# A nanobody against a Brachybacterium NUDIX hydrolase

The target was a NUDIX hydrolase from Brachybacterium.

Target sequence: MPLPVRQLSAVLDALPGPVRRKIVWCAVRLSQPRFLVSVCAVLRTADGRVLLFEHRFWEDGRWGVPSGHMLPGETPQAAAARELREESGLRSTDLRVIDVVGGQRHRVEIWLRGSIDIDEAPGQDVLQAREICRAALLPPEQAVRVARPGQARVLRAILAREEDGGSPRPCTPG

Starting nanobody, numbered sequentially along the chain: DVQLQASGGGSVQAGGSLRLSCVASQNNIDFIVVGWYRQVPGSQRERVALIRGETIKYAGSVEGRFTISRDNAKNSIYLQMNNLKPEDSAVYYCRAVATFIYWGQGTQVTVSS

Structure prediction before any mutation:
């Protein structure tokens, strides 16, 4: 017979803290759904162009923002920087999370923005992914037009917020 | 599609000069950055010189000896290399940035003692 919740709690409370924490953690891992977490980065040059990558194997819109999956222990910023470096050798600065999009099929996308420095890029021979053919630096309107549909929607919304130009006004203490 | 064709490499004794040329296959492309990079086998490609707008940058190891220039009418990028040293031996690649990042095929420079 399964133990009643009250009796199970009492057994757990009797354990040393480290052991109890491990048991609870394992139970959470076994009982909760898992999500694939991706980062997507809206990266701009100093003159405002948006970086896109052409994906060799995509069928619906071959262009997309730099993106990839988060690894255990990474912040979203570290994951975006790593993916950018691995795919292109480019470096980013001022990476900030700006949106989180819940997707279908247990997927979450974390969207960041930042800047890139194209002076130091070694070029396409650093591209590691057999998936990436080219990098393009496009004006924002053109980037939205060529990006794959799912990313284009989010990219359009992000860029529209940047054109609004506003930081929220500080709240006045009442 | 834009292609960059690099030329002007060769063998020269230390102290000599070479001029590299890089020609783009299409005219009237507004390149925002143009530059030269070099690579010794087993190493990563390193920046030698670039032009961004009116700003010109050189690697410290070549400053005062190399001069980068561009001629938009001829759709060309040049690297004048003076007082060459054996450590300048490498494959030199031109690079141009516009909508895409373009690389030339490379031209070998060999400087003998």
């Amino acid at each position: 017979m399964p133990l009643p919740v009250r009796q199970l709690s009492a057994v757990l409370d009797a354990l040393p803290g480290p052991v109890r924490r491990k048991i609870v953690w394992c139970a959470v891992r076994l009982s909760q759904p898992r999500f694939l977490v991706s980062v997507c980065a809206v990266l701009r040059t100093a003159d405002g162009r948006v970086l896109l990558f052409e994906h060799r194997f995509w069928e619906d819109g071959r262009w997309g923002v730099p993106s990839g999956h988060m690894l255990p222990g990474e912040t979203p910023q570290a994951a975006a920087a790593r993916e950018l470096r691995e795919e292109s050798g480019l470096r980013s600065t001022d990476l900030r999370v700006i949106d989180v999009v819940g997707g279908q099929r247990h997927r979450v996308e974390i969207w960041l923005r930042g800047s890139i420095d194209i002076d130091e890029a070694p070029g396409q021979d650093v591209l590691q992914a057999r998936e990436i053919c080219r990098a393009a630096l496009l004006p924002p309107e053109q980037a939205v037009r060529v990006a794959r549909p799912g990313q284009a929607r989010v990219l359009r919304a992000i860029l529209a917020r940047e054109e609004d130009g506003g930081s929220p006004r500080p709240c006045t203490p009442g | 599609d834009v292609q960059l064709q690099a030329s002007g490499g060769g063998s020269v004794q230390a102290g000599g000069s070479l001029r590299l040329s890089c020609v783009a296959s299409q005219n009237n492309i507004d390149f925002i950055v143009v530059g030269w990079y070099r690579q010794v086998p087993g190493s990563q490609r390193e920046r030698v010189a670039l032009i961004r707008g009116e700003t010109i940058k050189y690697a410290g190891s070549v400053e005062g000896r190399f001069t980068i220039s561009r001629d938009n009418a001829k759709n060309s990028i040049y690297l004048q290399m003076n007082n060459l040293k054996p450590e300048d031996s490498a494959v030199y690649y031109c690079r141009a940035v516009a909508t895409f990042i373009y690389w030339g095929q490379g031209t070998q420079v060999t400087v003998s003692s």

All structures and binding effects were computed, not measured.

## CDR3 and the target's strands

The first step compared F100L with the starting design, and the predicted advantage went to the starting design. The binder's F100, in CDR3, had packed against the target's W63, R134 and A136, whereas the leucine variant could not be placed reliably. Leucine is also hydrophobic, so this patch may need the broad, flat face of a ring.

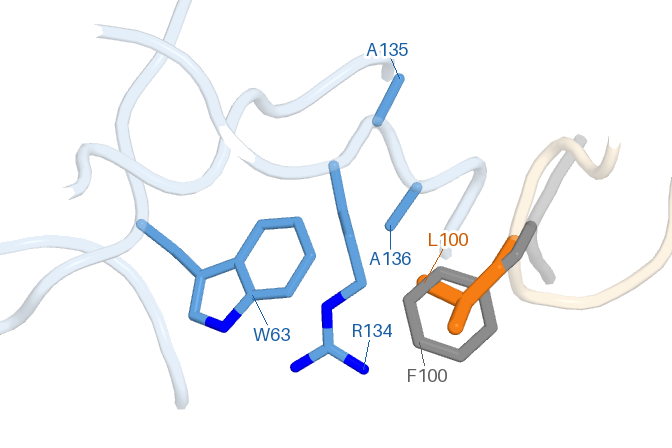
F100L beside target W63, R134, A135 and A136, with the old side chain gray, the new one orange and the target's residues blue. In every panel, a dashed line is a polar contact in that particular model; the description keeps to bonds found in a majority of the models.

The T99I variant was expected to bind less tightly than the starting design. T99 had made a backbone-to-backbone hydrogen bond with target L137 and rested against L138. With isoleucine, no dependable pose emerged. The larger side chain may have crowded this close approach to the strand.

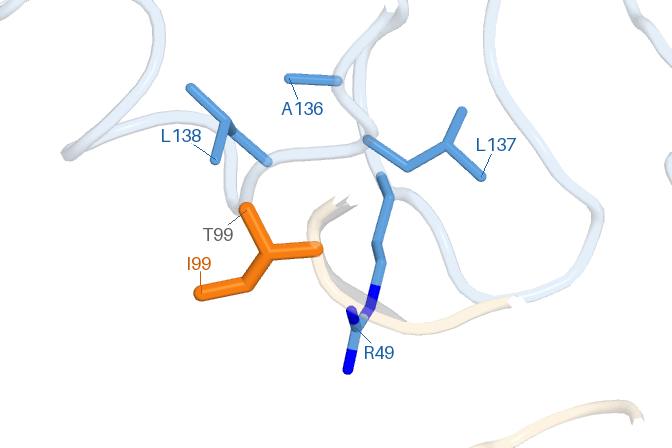
T99I beside target R49, A136, L137 and L138.

## Around the target's acidic loop

Once V33S+R52K was introduced, the nanobody became a tighter binder in the prediction, and this variant became the best design so far. In CDR1, V33 had packed on target I118, while S33 hydrogen-bonded to D119. In CDR2, R52 had formed a salt bridge with target D119, while K52 reached both D117 and D119.

The pose also shifted. Binder R95 gained a salt bridge to D119, R47 bonded to that residue's backbone, and Y37 met target G123. Binder K57 lost its bridge to D119, and W103 left target P122. A better polar match to the acidic loop may explain the gain, but neither change could be credited alone.

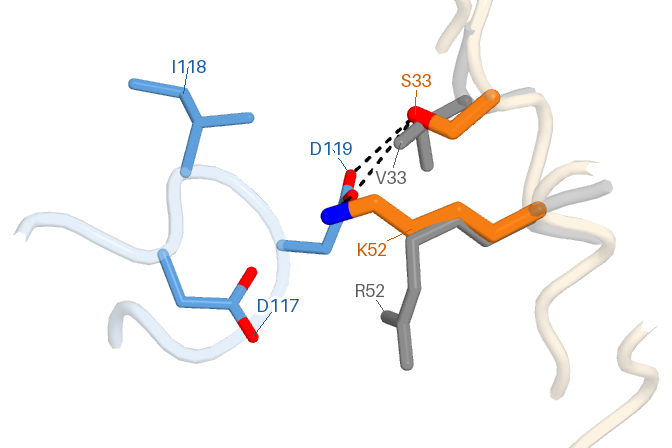
V33S+R52K beside target D117, I118 and D119.

Carrying L50F+F100N, the binder formed a far weaker predicted interaction than the best design so far and had no reliable pose. L50, in CDR2, had lain against target D119, where phenylalanine may have been too bulky. Asparagine at 100 also replaced the ring beside target W63 with a small polar group. Either could have been responsible.

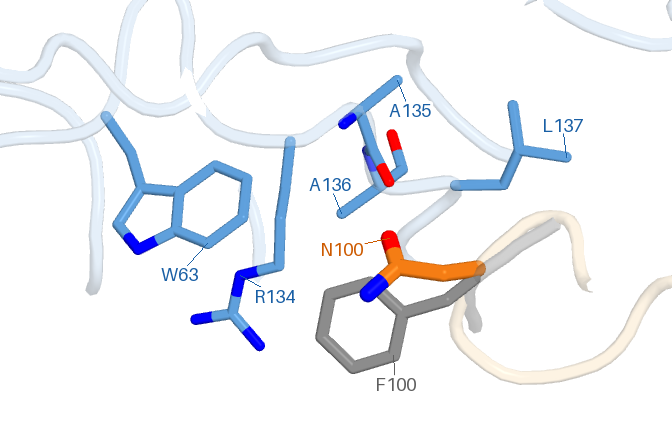
F100N beside target W63 and R134 to L137, with the variant laid onto the earlier design's pose.

For S33K+L50G, the predicted advantage lay with the best design so far, by a wide margin. Both original residues had touched target D119, and the variant found no settled position. Lysine might seem to suit an aspartate, but binder K52 and R95 already supplied positive charge there. Glycine, meanwhile, removed the leucine's packing surface.

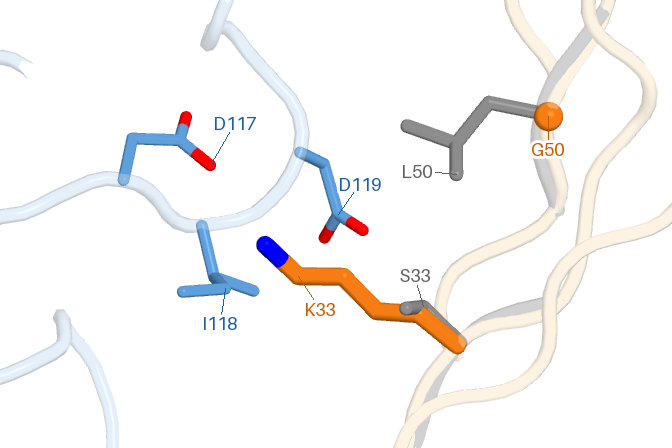
S33K+L50G beside target D117, I118 and D119, with the variant laid onto the earlier design's pose.

## CDR3 between the loop and the strands

The L50M+A98I variant was expected to bind much less tightly than the best design so far, and its placement was uncertain. A98, in CDR3, had hydrogen-bonded to target R49 through its backbone, an arrangement that a branched isoleucine might distort. Methionine kept position 50 hydrophobic but may have fitted less well against target D119.

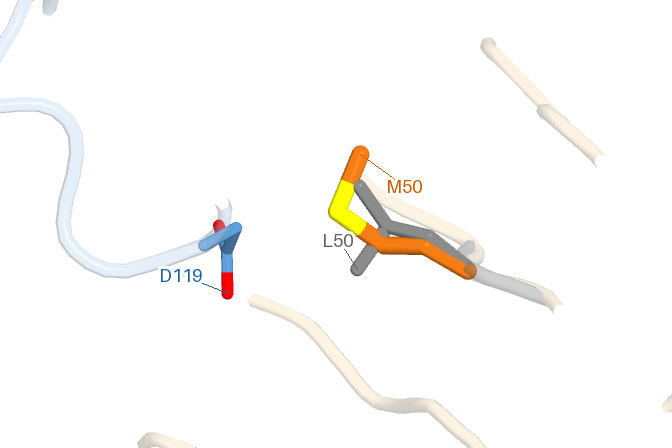
L50M beside target D119, with the variant laid onto the earlier design's pose.

With R95H+F100M, the nanobody became a far weaker predicted binder, with no trustworthy pose. R95, at the base of CDR3, had hydrogen-bonded to the backbone of target I118 and formed salt bridges with D119 and D125. The variant gave up both this arginine and the ring at 100.

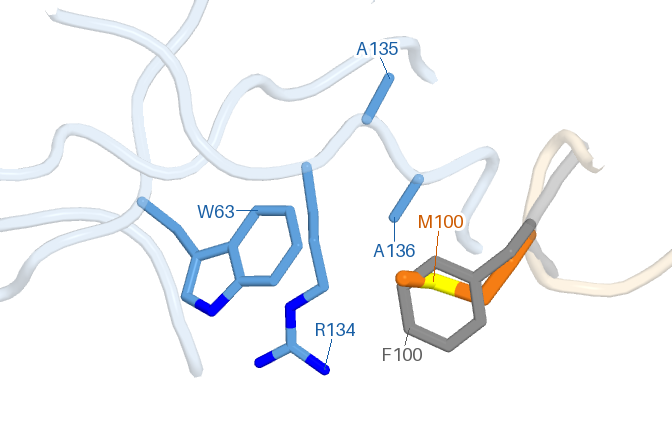
F100M beside target W63, R134, A135 and A136.

Carrying R95H alone, the binder also made a much weaker computed interaction than the best design so far and again lacked a reliable pose. This change was therefore enough to cause a large loss without F100M. Histidine is shorter than arginine and mostly uncharged at neutral pH, so it probably could not maintain the links to the acidic loop.

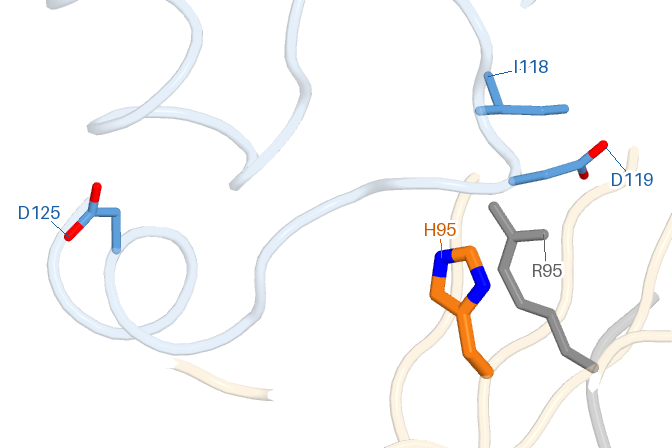
R95H beside target I118, D119 and D125.

When A98N was compared with the best design so far, the predicted advantage went to the variant, and it was carried forward. N98 kept the backbone hydrogen bond to target R49, and the differences appeared elsewhere. Binder Q44 gained a hydrogen bond to target R91, T99 again packed on L138, and Y37 moved from G123 to P122. The hydrogen bonds from binder S33 and R47 to D119 disappeared. Asparagine may have helped the binder settle differently, though its own contacts did not explain the gain.

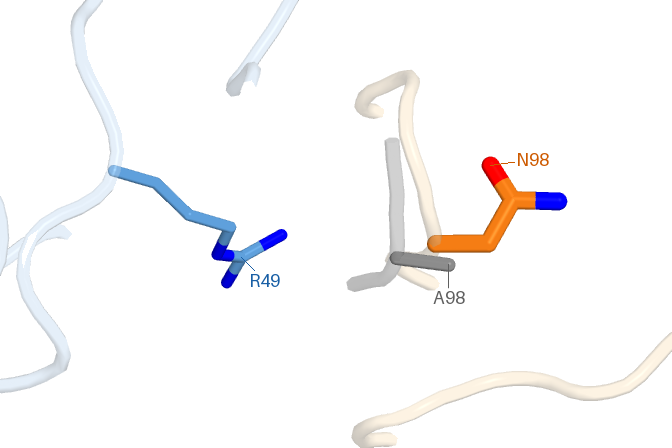
A98N beside target R49.

## CDR1 and neighbouring CDR3

The I32S variant was expected to bind about as well as the best design so far, and it was not kept. By this step I32 only grazed target R49, and serine made no lasting contact. The position apparently contributed little.

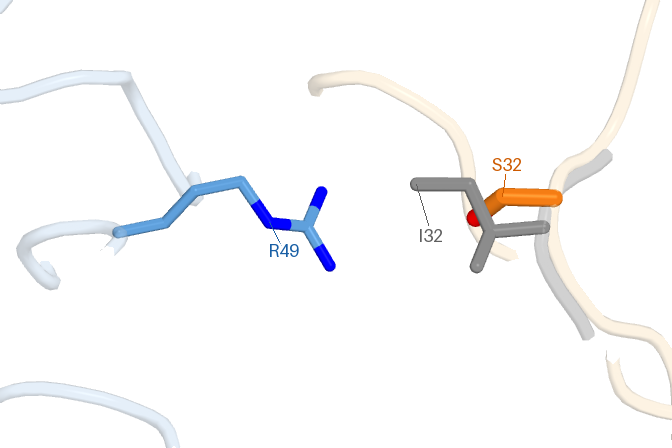
I32S beside target R49.

Once F100V+I101K was introduced, predicted binding became far weaker and no clear pose remained. Binder I101 had packed against target I118 and L137, so lysine brought a charge to a hydrophobic surface. Valine offered much less area than F100 to target W63, R134 and A136. The two effects could not be separated.

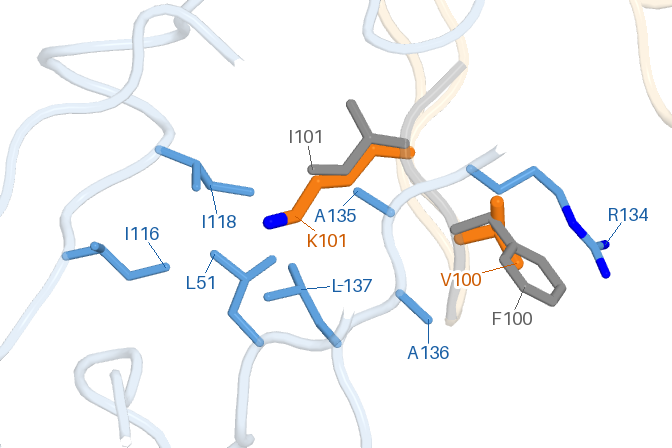
F100V+I101K beside target L51, I116, I118 and R134 to L137, with the variant laid onto the earlier design's pose.

Carrying N28I+I32S+S33I, the binder formed a stronger predicted interaction than the best design so far and took its place. Position 28 had no persistent target contact before or after, position 32 lost its faint touch on target R49, and I33 only brushed D119, as S33 had. The one gain was binder Y37 packing on D119. These contacts explained little. Since I32S alone had been neutral, the benefit probably involved one or both new isoleucines, perhaps through the shape of CDR1.

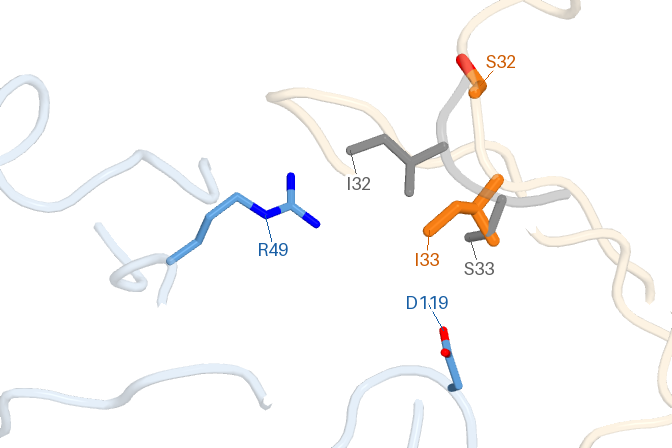
I32S and S33I beside target R49 and D119.

## The charged contacts and the CDR3 tip

For K52Y+R95S+N98E, the best design so far held a large predicted advantage, and the variant could not be positioned with confidence. Tyrosine and serine removed both of the binder's salt bridges to target D119. Glutamate at 98 might have paired with target R49, but the existing bond there used the binder's backbone, and any benefit did not offset the losses.

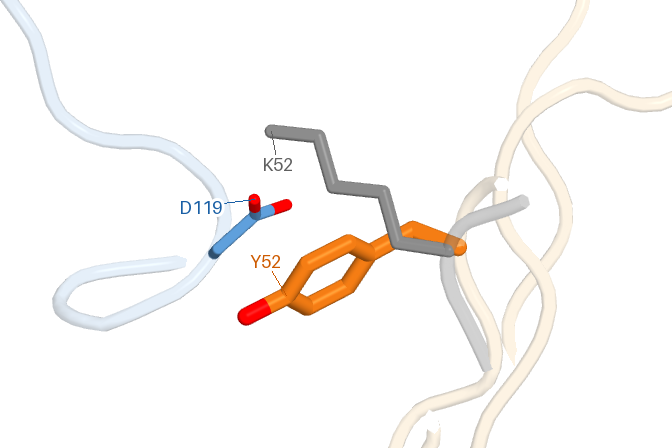
K52Y beside target D119, with the variant laid onto the earlier design's pose.

The R95N+N98D+F100Y variant was expected to bind far less tightly than the best design so far, and it too had no dependable pose. Asparagine at 95 could not form a salt bridge with target D119, which may have been enough to explain the result. Neither the aspartate at the position contacting target R49 nor the extra hydroxyl on the ring at 100 could be judged separately.

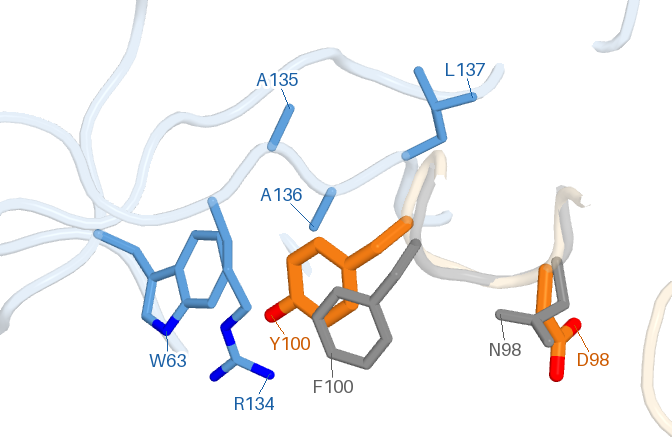
N98D and F100Y beside target W63 and R134 to L137, with the variant laid onto the earlier design's pose.

With I101M, the nanobody became neither a clearly tighter nor a clearly weaker predicted binder, and I101 was retained. Isoleucine had packed on target L137, whereas methionine lightly touched I118, A135 and L137, and binder V97 lost its contact with I118. A flexible hydrophobic side chain thus seemed tolerable here.

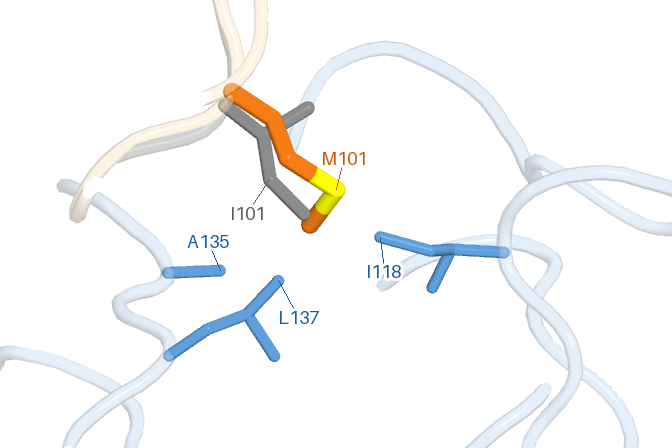
I101M beside target I118, A135 and L137.

## The whole interface

The best design overall carried N28I+I32S+V33I+R52K+A98N relative to the start. It was predicted to bind far better than the starting design, with a confidently modelled interface.

Final sequence: DVQLQASGGGSVQAGGSLRLSCVASQNIIDFSIVGWYRQVPGSQRERVALIKGETIKYAGSVEGRFTISRDNAKNSIYLQMNNLKPEDSAVYYCRAVNTFIYWGQGTQVTVSS

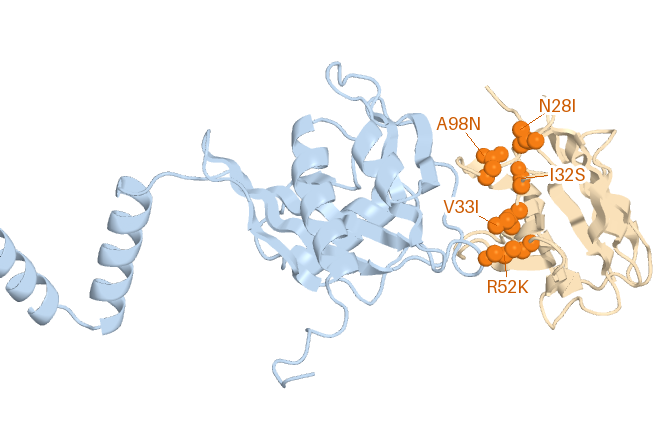
The final complex, with the target pale blue, the binder pale orange and the side chains that differ from the start as orange spheres.

At the target's acidic loop, the predictions favored long, positively charged side chains. Binder K52 and R95 paired with target D119, and R95 also bonded to the I118 backbone. The framework's R47 and R45 paired with target E120 and D125. Binder Y37, L50, V97 and W103 packed along the same loop. Of these loop contacts, only the importance of R95 was tested in isolation, though every combination that replaced L50 also fared much worse.

Along the target's strands, the predictions favored a neutral, polar asparagine at binder position 98 and threonine at 99, whose backbones bonded to target R49 and L137. They favored phenylalanine at 100 against target W63, R134 and A136, and a hydrophobic residue at 101 against L137. CDR1 made little direct contact and left more room for variation.

The clearest things to avoid were losing the arginine at 95, putting isoleucine at 99 and trading the ring at 100 for leucine. Lysine at 33 or 101 and acidic residues at 98 were also suspect, but appeared only in combination with other changes.